A nanobody against the UPF0235 protein KDC27_10895

The starting design was a nanobody that sat with its binding loops across two helices and the neighbouring loops of KDC27_10895, a UPF0235 protein from an Acidobacteriota bacterium (possibly just one domain of it). Every structure and outcome here was computed, and none was measured.

Target sequence: MGRITLRVQPGAAKRRVAGKVGEEWKIAVTAPPVDGKANQASIELVAAVCGTAKSSVTLIAGATARRKVFEVEGKTPEELEASFRAAGTSLR

Starting nanobody, numbered sequentially rather than by an antibody scheme: EVQLVESGGGVVQPGGSLRLSCVASRITVRSTIMAWYRQTPGNQRDWLATIYRDGSTKYADSVKGRFTVSRDNAKNTVYLQMNSLRPEDTALYYCRDVLGEYWGQGTLVTVSS

Here is the predicted structure of the unmutated complex.
């Protein structure tokens, strides 16, 4: 299973896969950063972007930070990167 | 308001083919991530296929080689071509605007003799 580190912006007006911040993709979720809502929304967006079930995505680090690490069952790190690259091609 | 309207479902024999359509309004299919899911009673919606902004595609292993997602930007429509259908493909099929968080109403596909 593969891991991907993302920068997560909670409370945004729209869900987005934004450009990279350094080597890491930035995503935005609409959920507020309270009671784990932003974490769950991030799991859901990762699953949707990568084309897998929500239950295959686990937040393994960064529960209280904007920099979060997700583990995705059945995907390689290369597949995860390719999915985010395909999702974020219109960075401007 | 955004609308996604699926069509093309029906009854087909095993080994048959169907093409589903998802016509979008108030969004541009090229400008978002579009995906197909299906659902059987009592289960969660299962992801099947995605077409990304850049036109690249991904498929669930269960349908790879049998299903093809495509889009026609001029008609603002996403398609799912389903070949070599099996009884386990029987489900309600939905299209989804992943980034905008919109779903269609679904179209029923029944594969049986």
């Amino acid at each position: 299973m593969g891991r991907i580190t993302l920068r997560v912006q909670p409370g945004a007006a729209k869900r987005r896969v934004a450009g990279k911040v350094g080597e890491e993709w930035k995503i935005a979720v609409t959920a507020p950063p309270v009671d784990g809502k932003a974490n769950q929304a991030s799991i859901e967006l990762v699953a949707a972007v990568c084309g897998t079930a929500k239950s295959s995505v686990t937040l393994i680090a960064g529960a209280t930070a904007r920099r979060k690490v997700f583990e995705v069952e059945g995907k390689t790190p290369e597949e995860l990167e390719a999915s985010f690259r395909a999702a974020g091609t219109s960075l401007r | 308001e955004v609308q996604l309207v699926e069509s093309g479902g029906g009854v087909v024999q095993p080994g048959g083919s169907l093409r589903l359509s998802c016509v979008a309004s108030r969004i541009t299919v090229r400008s978002t991530i579009m995906a197909w899911y299906r659902q059987t009673p009592g289960n969660q919606r299962d992801w099947l296929a995605t077409i990304y902004r850049d036109g690249s595609t991904k498929y669930a292993d269960s349908v790879k080689g049998r299903f093809t997602v495509s889009r026609d930007n001029a008609k603002n429509t996403v398609y799912l071509q389903m070949n070599s259908l099996r009884p386990e493909d029987t489900a309600l099929y939905y299209c989804r605007d992943v980034l905008g968080e919109y779903w269609g109403q679904g179209t029923l596909v029944t594969v049986s003799s």

In CDR2, the binder's Tyr52 hydrogen-bonded to the backbone of target Val49 and lay against target Ala86 and Ala87. Binder Ile33, Trp47 and Asp54 rested on target Ala87, Gly51 and Ala86 respectively, and binder Lys58 reached target Ser83. Meanwhile, CDR3 gathered around target Arg15. Each swap was tried on the best design so far, the baseline.

1. The first round paired p.Val98Ile with p.Glu101Asp in CDR3, and the design scored above the start. Like valine, Ile98 touched target Ala48 and made a backbone hydrogen bond to target Arg15, while the shorter Asp101 retained the salt bridge to that arginine. A snugger fit was possible, but the unchanged contacts could not assign credit to either swap. Both were kept.

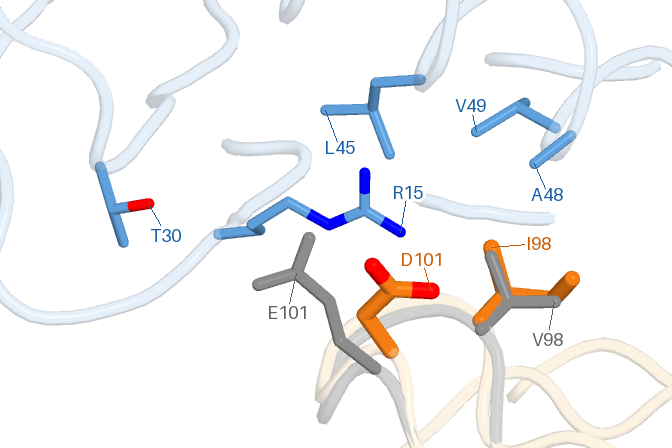
The swaps p.Val98Ile and p.Glu101Asp near target Arg15 and Ala48, with old side chains gray, new ones orange and target residues blue. In every panel, a dashed line is a polar contact in that particular model; the text follows the consensus of the predictions, so the two can differ.

2. With p.Leu99Tyr, also in CDR3, predicted affinity rose. Leucine had only grazed the target. Tyrosine lay along target Arg15, Arg16 and Val17, hydrogen-bonded to the backbones of target Val17 and Ala87, and bonded to Arg15 through its own backbone. Its hydroxyl-tipped ring apparently tied a strand to a helix. Binder Tyr52 also gained a hydrogen bond to target Ser83, and binder Asp54 met target Thr89. Tyr99 joined the baseline.

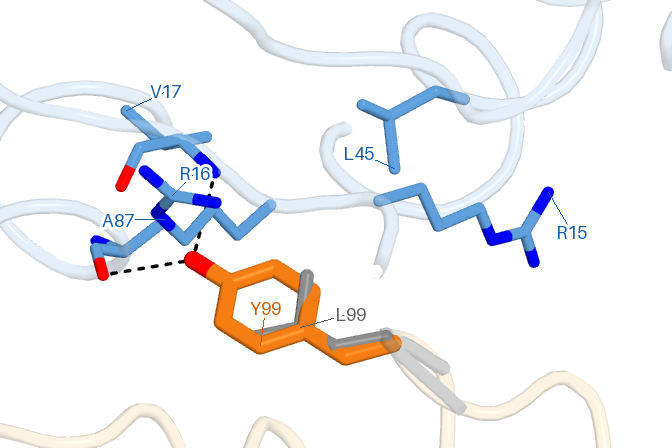
The swap p.Leu99Tyr among target Arg15, Arg16, Val17 and Ala87.

3. The CDR2 swap p.Arg53Phe was predicted to bind far worse. Arginine had hydrogen-bonded to target Ser90 and the backbone of target Ala87, and leaned on Thr89 and Ser90. Phenylalanine could form neither bond, a possible cost in this baseline, although the variant could not be placed reliably enough to check. Arg53 stayed.

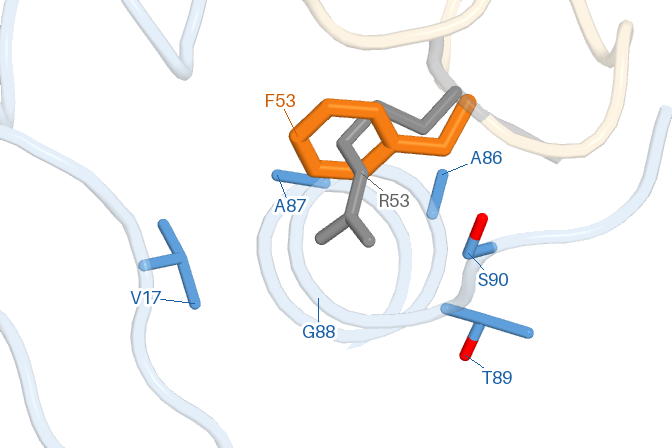
The swap p.Arg53Phe, laid onto the earlier pose, near target Ala87, Thr89 and Ser90.

4. Further along CDR2, p.Lys58Asn brought a predicted gain. Lysine had hydrogen-bonded to target Ser83 but held its positive charge close to target Lys75. The short, neutral asparagine only brushed those residues and target Cys50, so relief from repulsion probably outweighed the lost bond. Asn58 was carried forward.

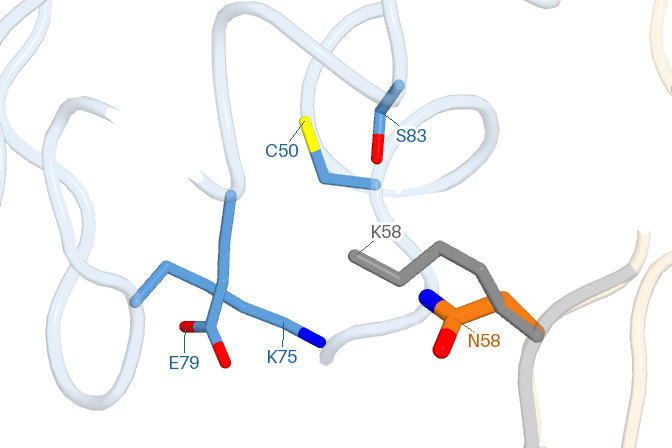
The swap p.Lys58Asn beside target Cys50, Lys75 and Ser83.

5. In CDR3, p.Tyr99Arg was expected to reduce affinity sharply. Tyrosine had by now added target Leu45 to its contacts, and with arginine no dependable binding arrangement emerged. Losing the ring and placing a positive charge beside target Arg15 and Arg16 were both plausible causes. The baseline kept Tyr99.

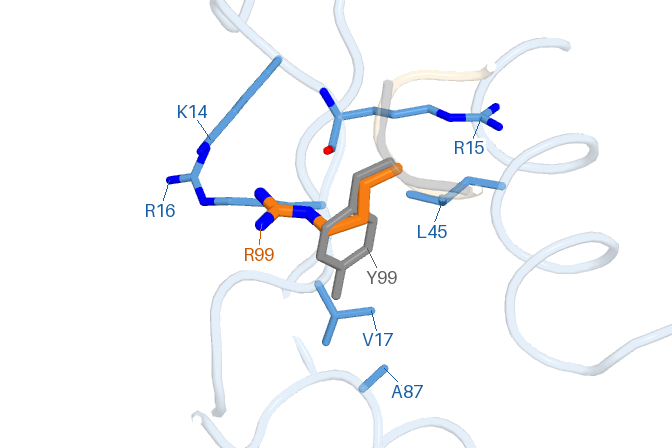
The swap p.Tyr99Arg, laid onto the earlier pose, near target Arg15, Arg16 and Leu45.

6. This round combined p.Arg53Phe with p.Thr57Leu in CDR2, and predicted affinity was about unchanged. Phe53 traded arginine's hydrogen bond to target Ala87 for packing against Ala87 and Ser90, and binder Asp54 left target Ala86. Neither residue at 57 steadily engaged the target. Arg53 had already lost its Ser90 bond in this baseline, perhaps leaving less to forfeit than in round 3, but Asn58 and Leu57 were also new since then, so the cause remained open. Neither swap was adopted.

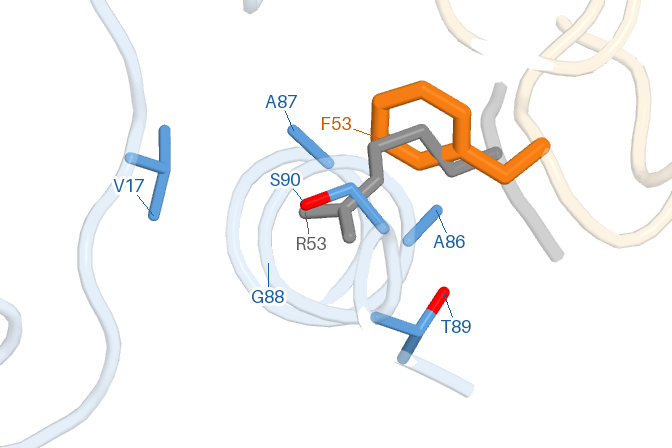
The swap p.Arg53Phe beside target Ala87 and Ser90.

7. The CDR1 swap p.Thr32Ser scored below the baseline. Neither side chain was in sustained contact with the target, so the interface offered no explanation. Threonine's methyl group may have helped shape the loop, and Thr32 was retained.

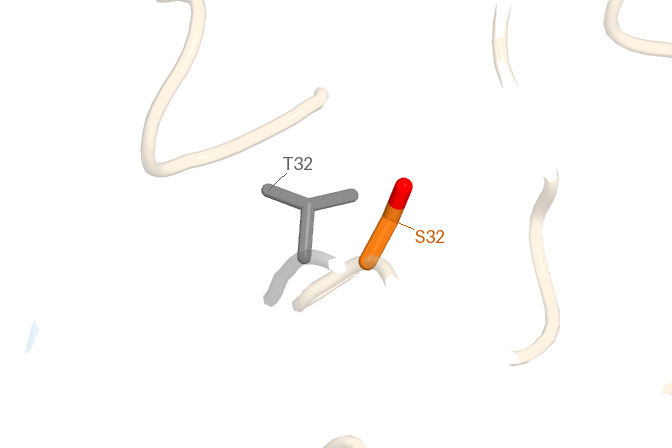
The swap p.Thr32Ser, with no target residue close enough to be drawn.

8. For p.Arg96Lys, at the base of CDR3, the predicted loss was large. Lysine, like arginine, put a positive charge near target Arg15. However, the nanobody shifted, its Tyr52 came away from target Ser83, and its Tyr99 lost the backbone hydrogen bond to Arg15. Charge alone evidently did not reproduce arginine's role, and the swap was dropped.

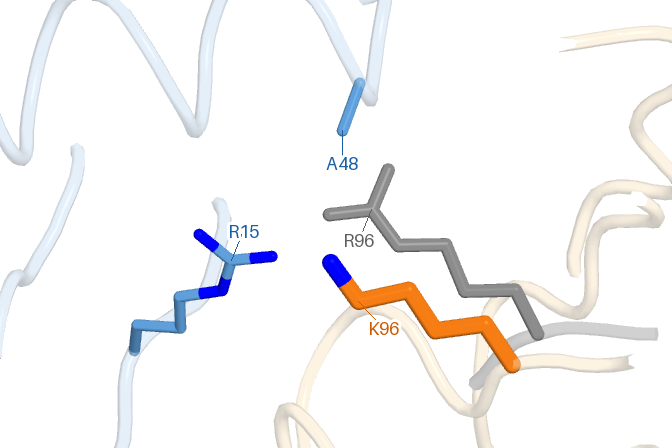
The swap p.Arg96Lys near target Arg15 and Ala48.

9. At the same position, p.Arg96Gln scored far below the baseline. Neutral glutamine removed the like-charge pairing and scarcely reached target Arg15, yet binder Tyr99 again lost its backbone bond there. Together, these rounds suggested that arginine's long, flat-ended side chain helped hold CDR3 in position, at a tolerable electrostatic cost. Arg96 remained.

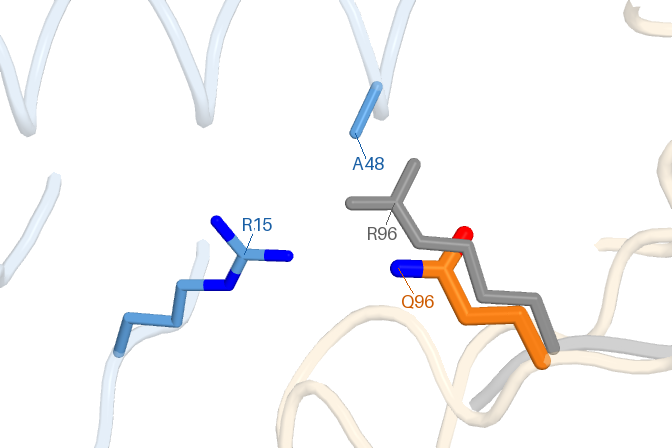
The swap p.Arg96Gln near target Arg15 and Ala48.

10. When p.Ile33Ala in CDR1 accompanied p.Tyr99Arg, predicted affinity fell steeply. Both original side chains had contacted target Ala87, and the model found no convincing fit without them. Because Arg99 alone had done similar damage, the effect of Ala33 could not be judged. Both swaps were discarded.

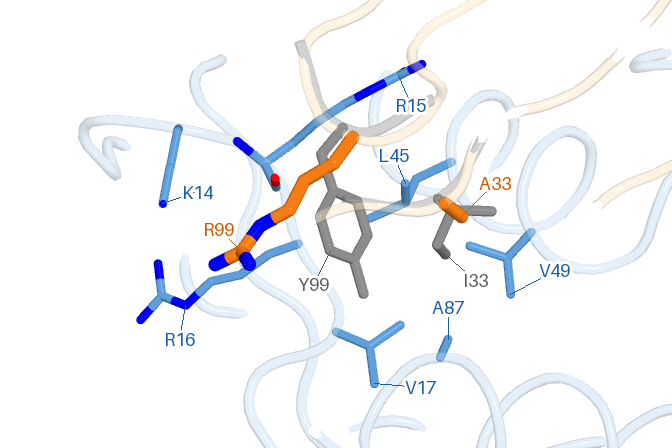
The swaps p.Ile33Ala and p.Tyr99Arg, laid onto the earlier pose, near target Arg15, Val17 and Ala87.

11. A design with p.Arg30Lys in CDR1 and p.Arg53Val in CDR2 was predicted to bind worse. Lys30 gave up a faint contact with target Leu91. Val53 only skimmed target Ala86 and Ala87, offering neither arginine's hydrogen bond nor the packing of Phe53 in round 6. That may have mattered, but the swaps were not tested separately. Both arginines stayed.

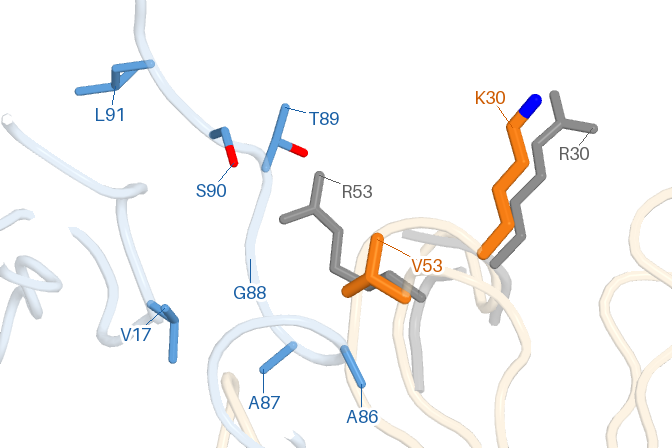
The swaps p.Arg30Lys and p.Arg53Val near target Ala86, Ala87 and Leu91.

12. Back in CDR3, p.Tyr99Met produced a large predicted loss. Methionine still lay against target Arg16 and Leu45, but made none of tyrosine's hydrogen bonds. The bond from binder Tyr52 to target Ser83 and the salt bridge from binder Asp101 to target Arg15 also disappeared. A flexible, greasy chain seemed unable to anchor the interface, and it was not kept.

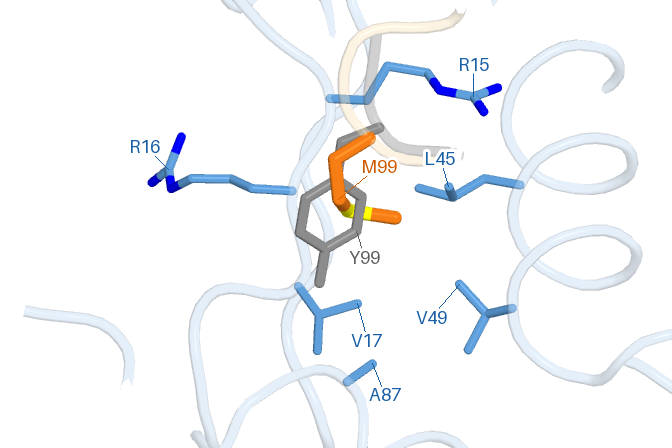
The swap p.Tyr99Met near target Arg16, Val17 and Leu45.

13. The swap p.Tyr99Trp was expected to reduce affinity greatly. The complex could not be modelled with any certainty. Tryptophan was aromatic but bulkier and without a hydroxyl, so it probably could not copy tyrosine's link between the backbones of target Val17 and Ala87. The baseline stood.

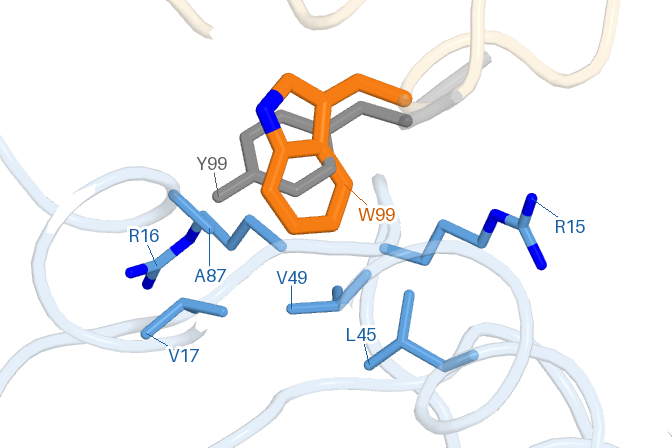
The swap p.Tyr99Trp near target Val17, Leu45 and Ala87.

14. In CDR2, p.Tyr52Ile scored far below the baseline. Tyrosine had covered target Ser83, Ala86 and Ala87 while hydrogen-bonding to Ser83 and the Val49 backbone. Isoleucine lacked both its reach and its polar tip, which may explain why the nanobody's position became uncertain. Tyr52 was retained.

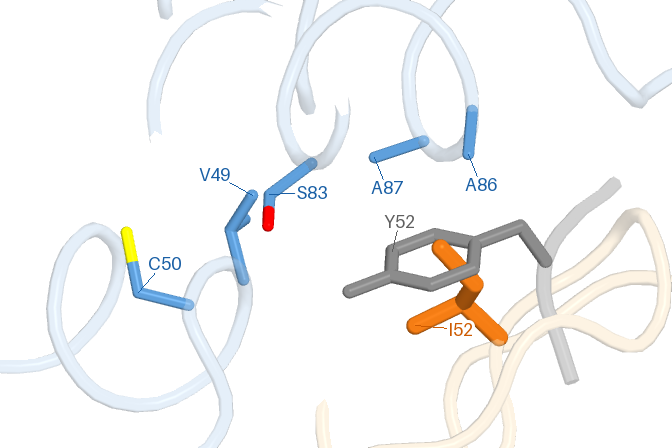
The swap p.Tyr52Ile near target Val49, Ser83 and Ala87.

15. Predicted affinity fell sharply with p.Ile33Tyr in CDR1. Isoleucine had sat against target Ala87, which binder Tyr52 and Tyr99 also contacted. Another large ring may have crowded that spot, though there was no trustworthy model of the complex to show it. Ile33 stayed.

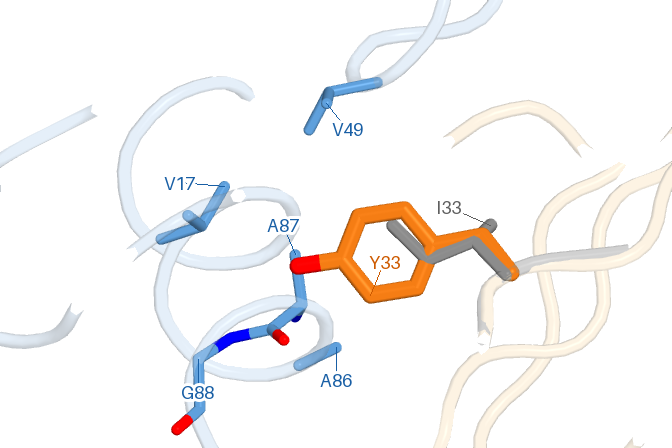
The swap p.Ile33Tyr, laid onto the earlier pose, near target Val49 and Ala87.

16. The CDR2 swap p.Tyr52Leu was predicted to bind much worse, and its placement on the target was unresolved. Like isoleucine, leucine offered a nonpolar surface but no side-chain hydrogen bond to target Val49 or Ser83, so moving the branch point did not help. It was set aside.

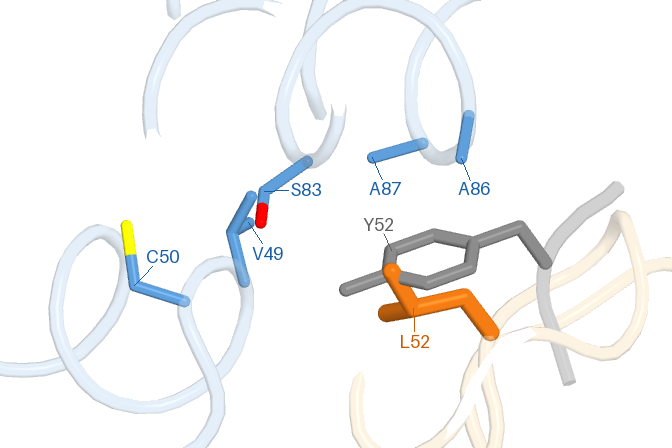
The swap p.Tyr52Leu near target Val49, Ser83 and Ala86.

17. With p.Tyr52Phe came a large predicted loss, again without a credible bound arrangement. Phenylalanine preserved the ring and removed only the hydroxyl. This pointed to that group's hydrogen bonds with target Val49 and Ser83 as the feature all three replacements had lacked. The baseline was unchanged.

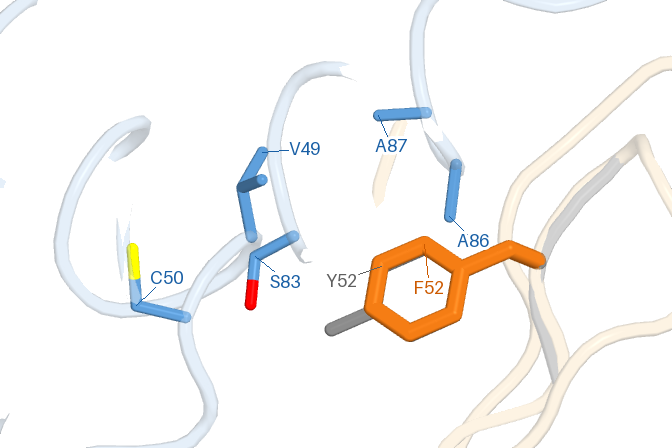
The swap p.Tyr52Phe, laid onto the earlier pose, near target Val49 and Ser83.

The best design was therefore the one from round 4, carrying p.Lys58Asn, p.Val98Ile, p.Leu99Tyr and p.Glu101Asp. It was predicted to bind far better than the start, with moderate confidence in the modelled interface.

Final sequence: EVQLVESGGGVVQPGGSLRLSCVASRITVRSTIMAWYRQTPGNQRDWLATIYRDGSTNYADSVKGRFTVSRDNAKNTVYLQMNSLRPEDTALYYCRDIYGDYWGQGTLVTVSS

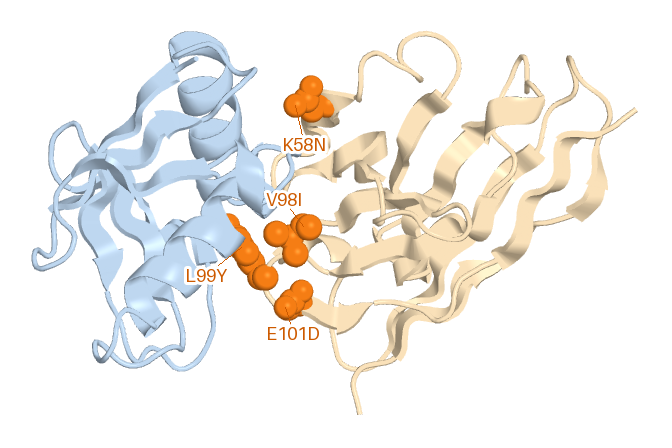
The whole final complex, with the target pale blue, the binder pale orange and side chains that differ from the start as orange spheres.

For this target, the predictions favored two tyrosines that combined packing with hydrogen bonds to exposed backbone: binder Tyr52 at target Val49 and Ser83, and binder Tyr99 between target Val17 and Ala87. Around target Arg15, they favored keeping binder Arg96 despite its charge, along with the jointly introduced Ile98 and Asp101, one nonpolar and the other acidic. They also preferred a short, neutral residue at binder position 58, facing target Lys75, and the original Ile33 and Thr32. Position 53 depended on context, with arginine the safer choice.

The changes to avoid, by these predictions, were replacing either tyrosine, even with another aromatic, exchanging Arg96 for lysine or glutamine, putting a bulky ring at 33, and placing positive charge at 58 or 99, next to the target's own basic residues.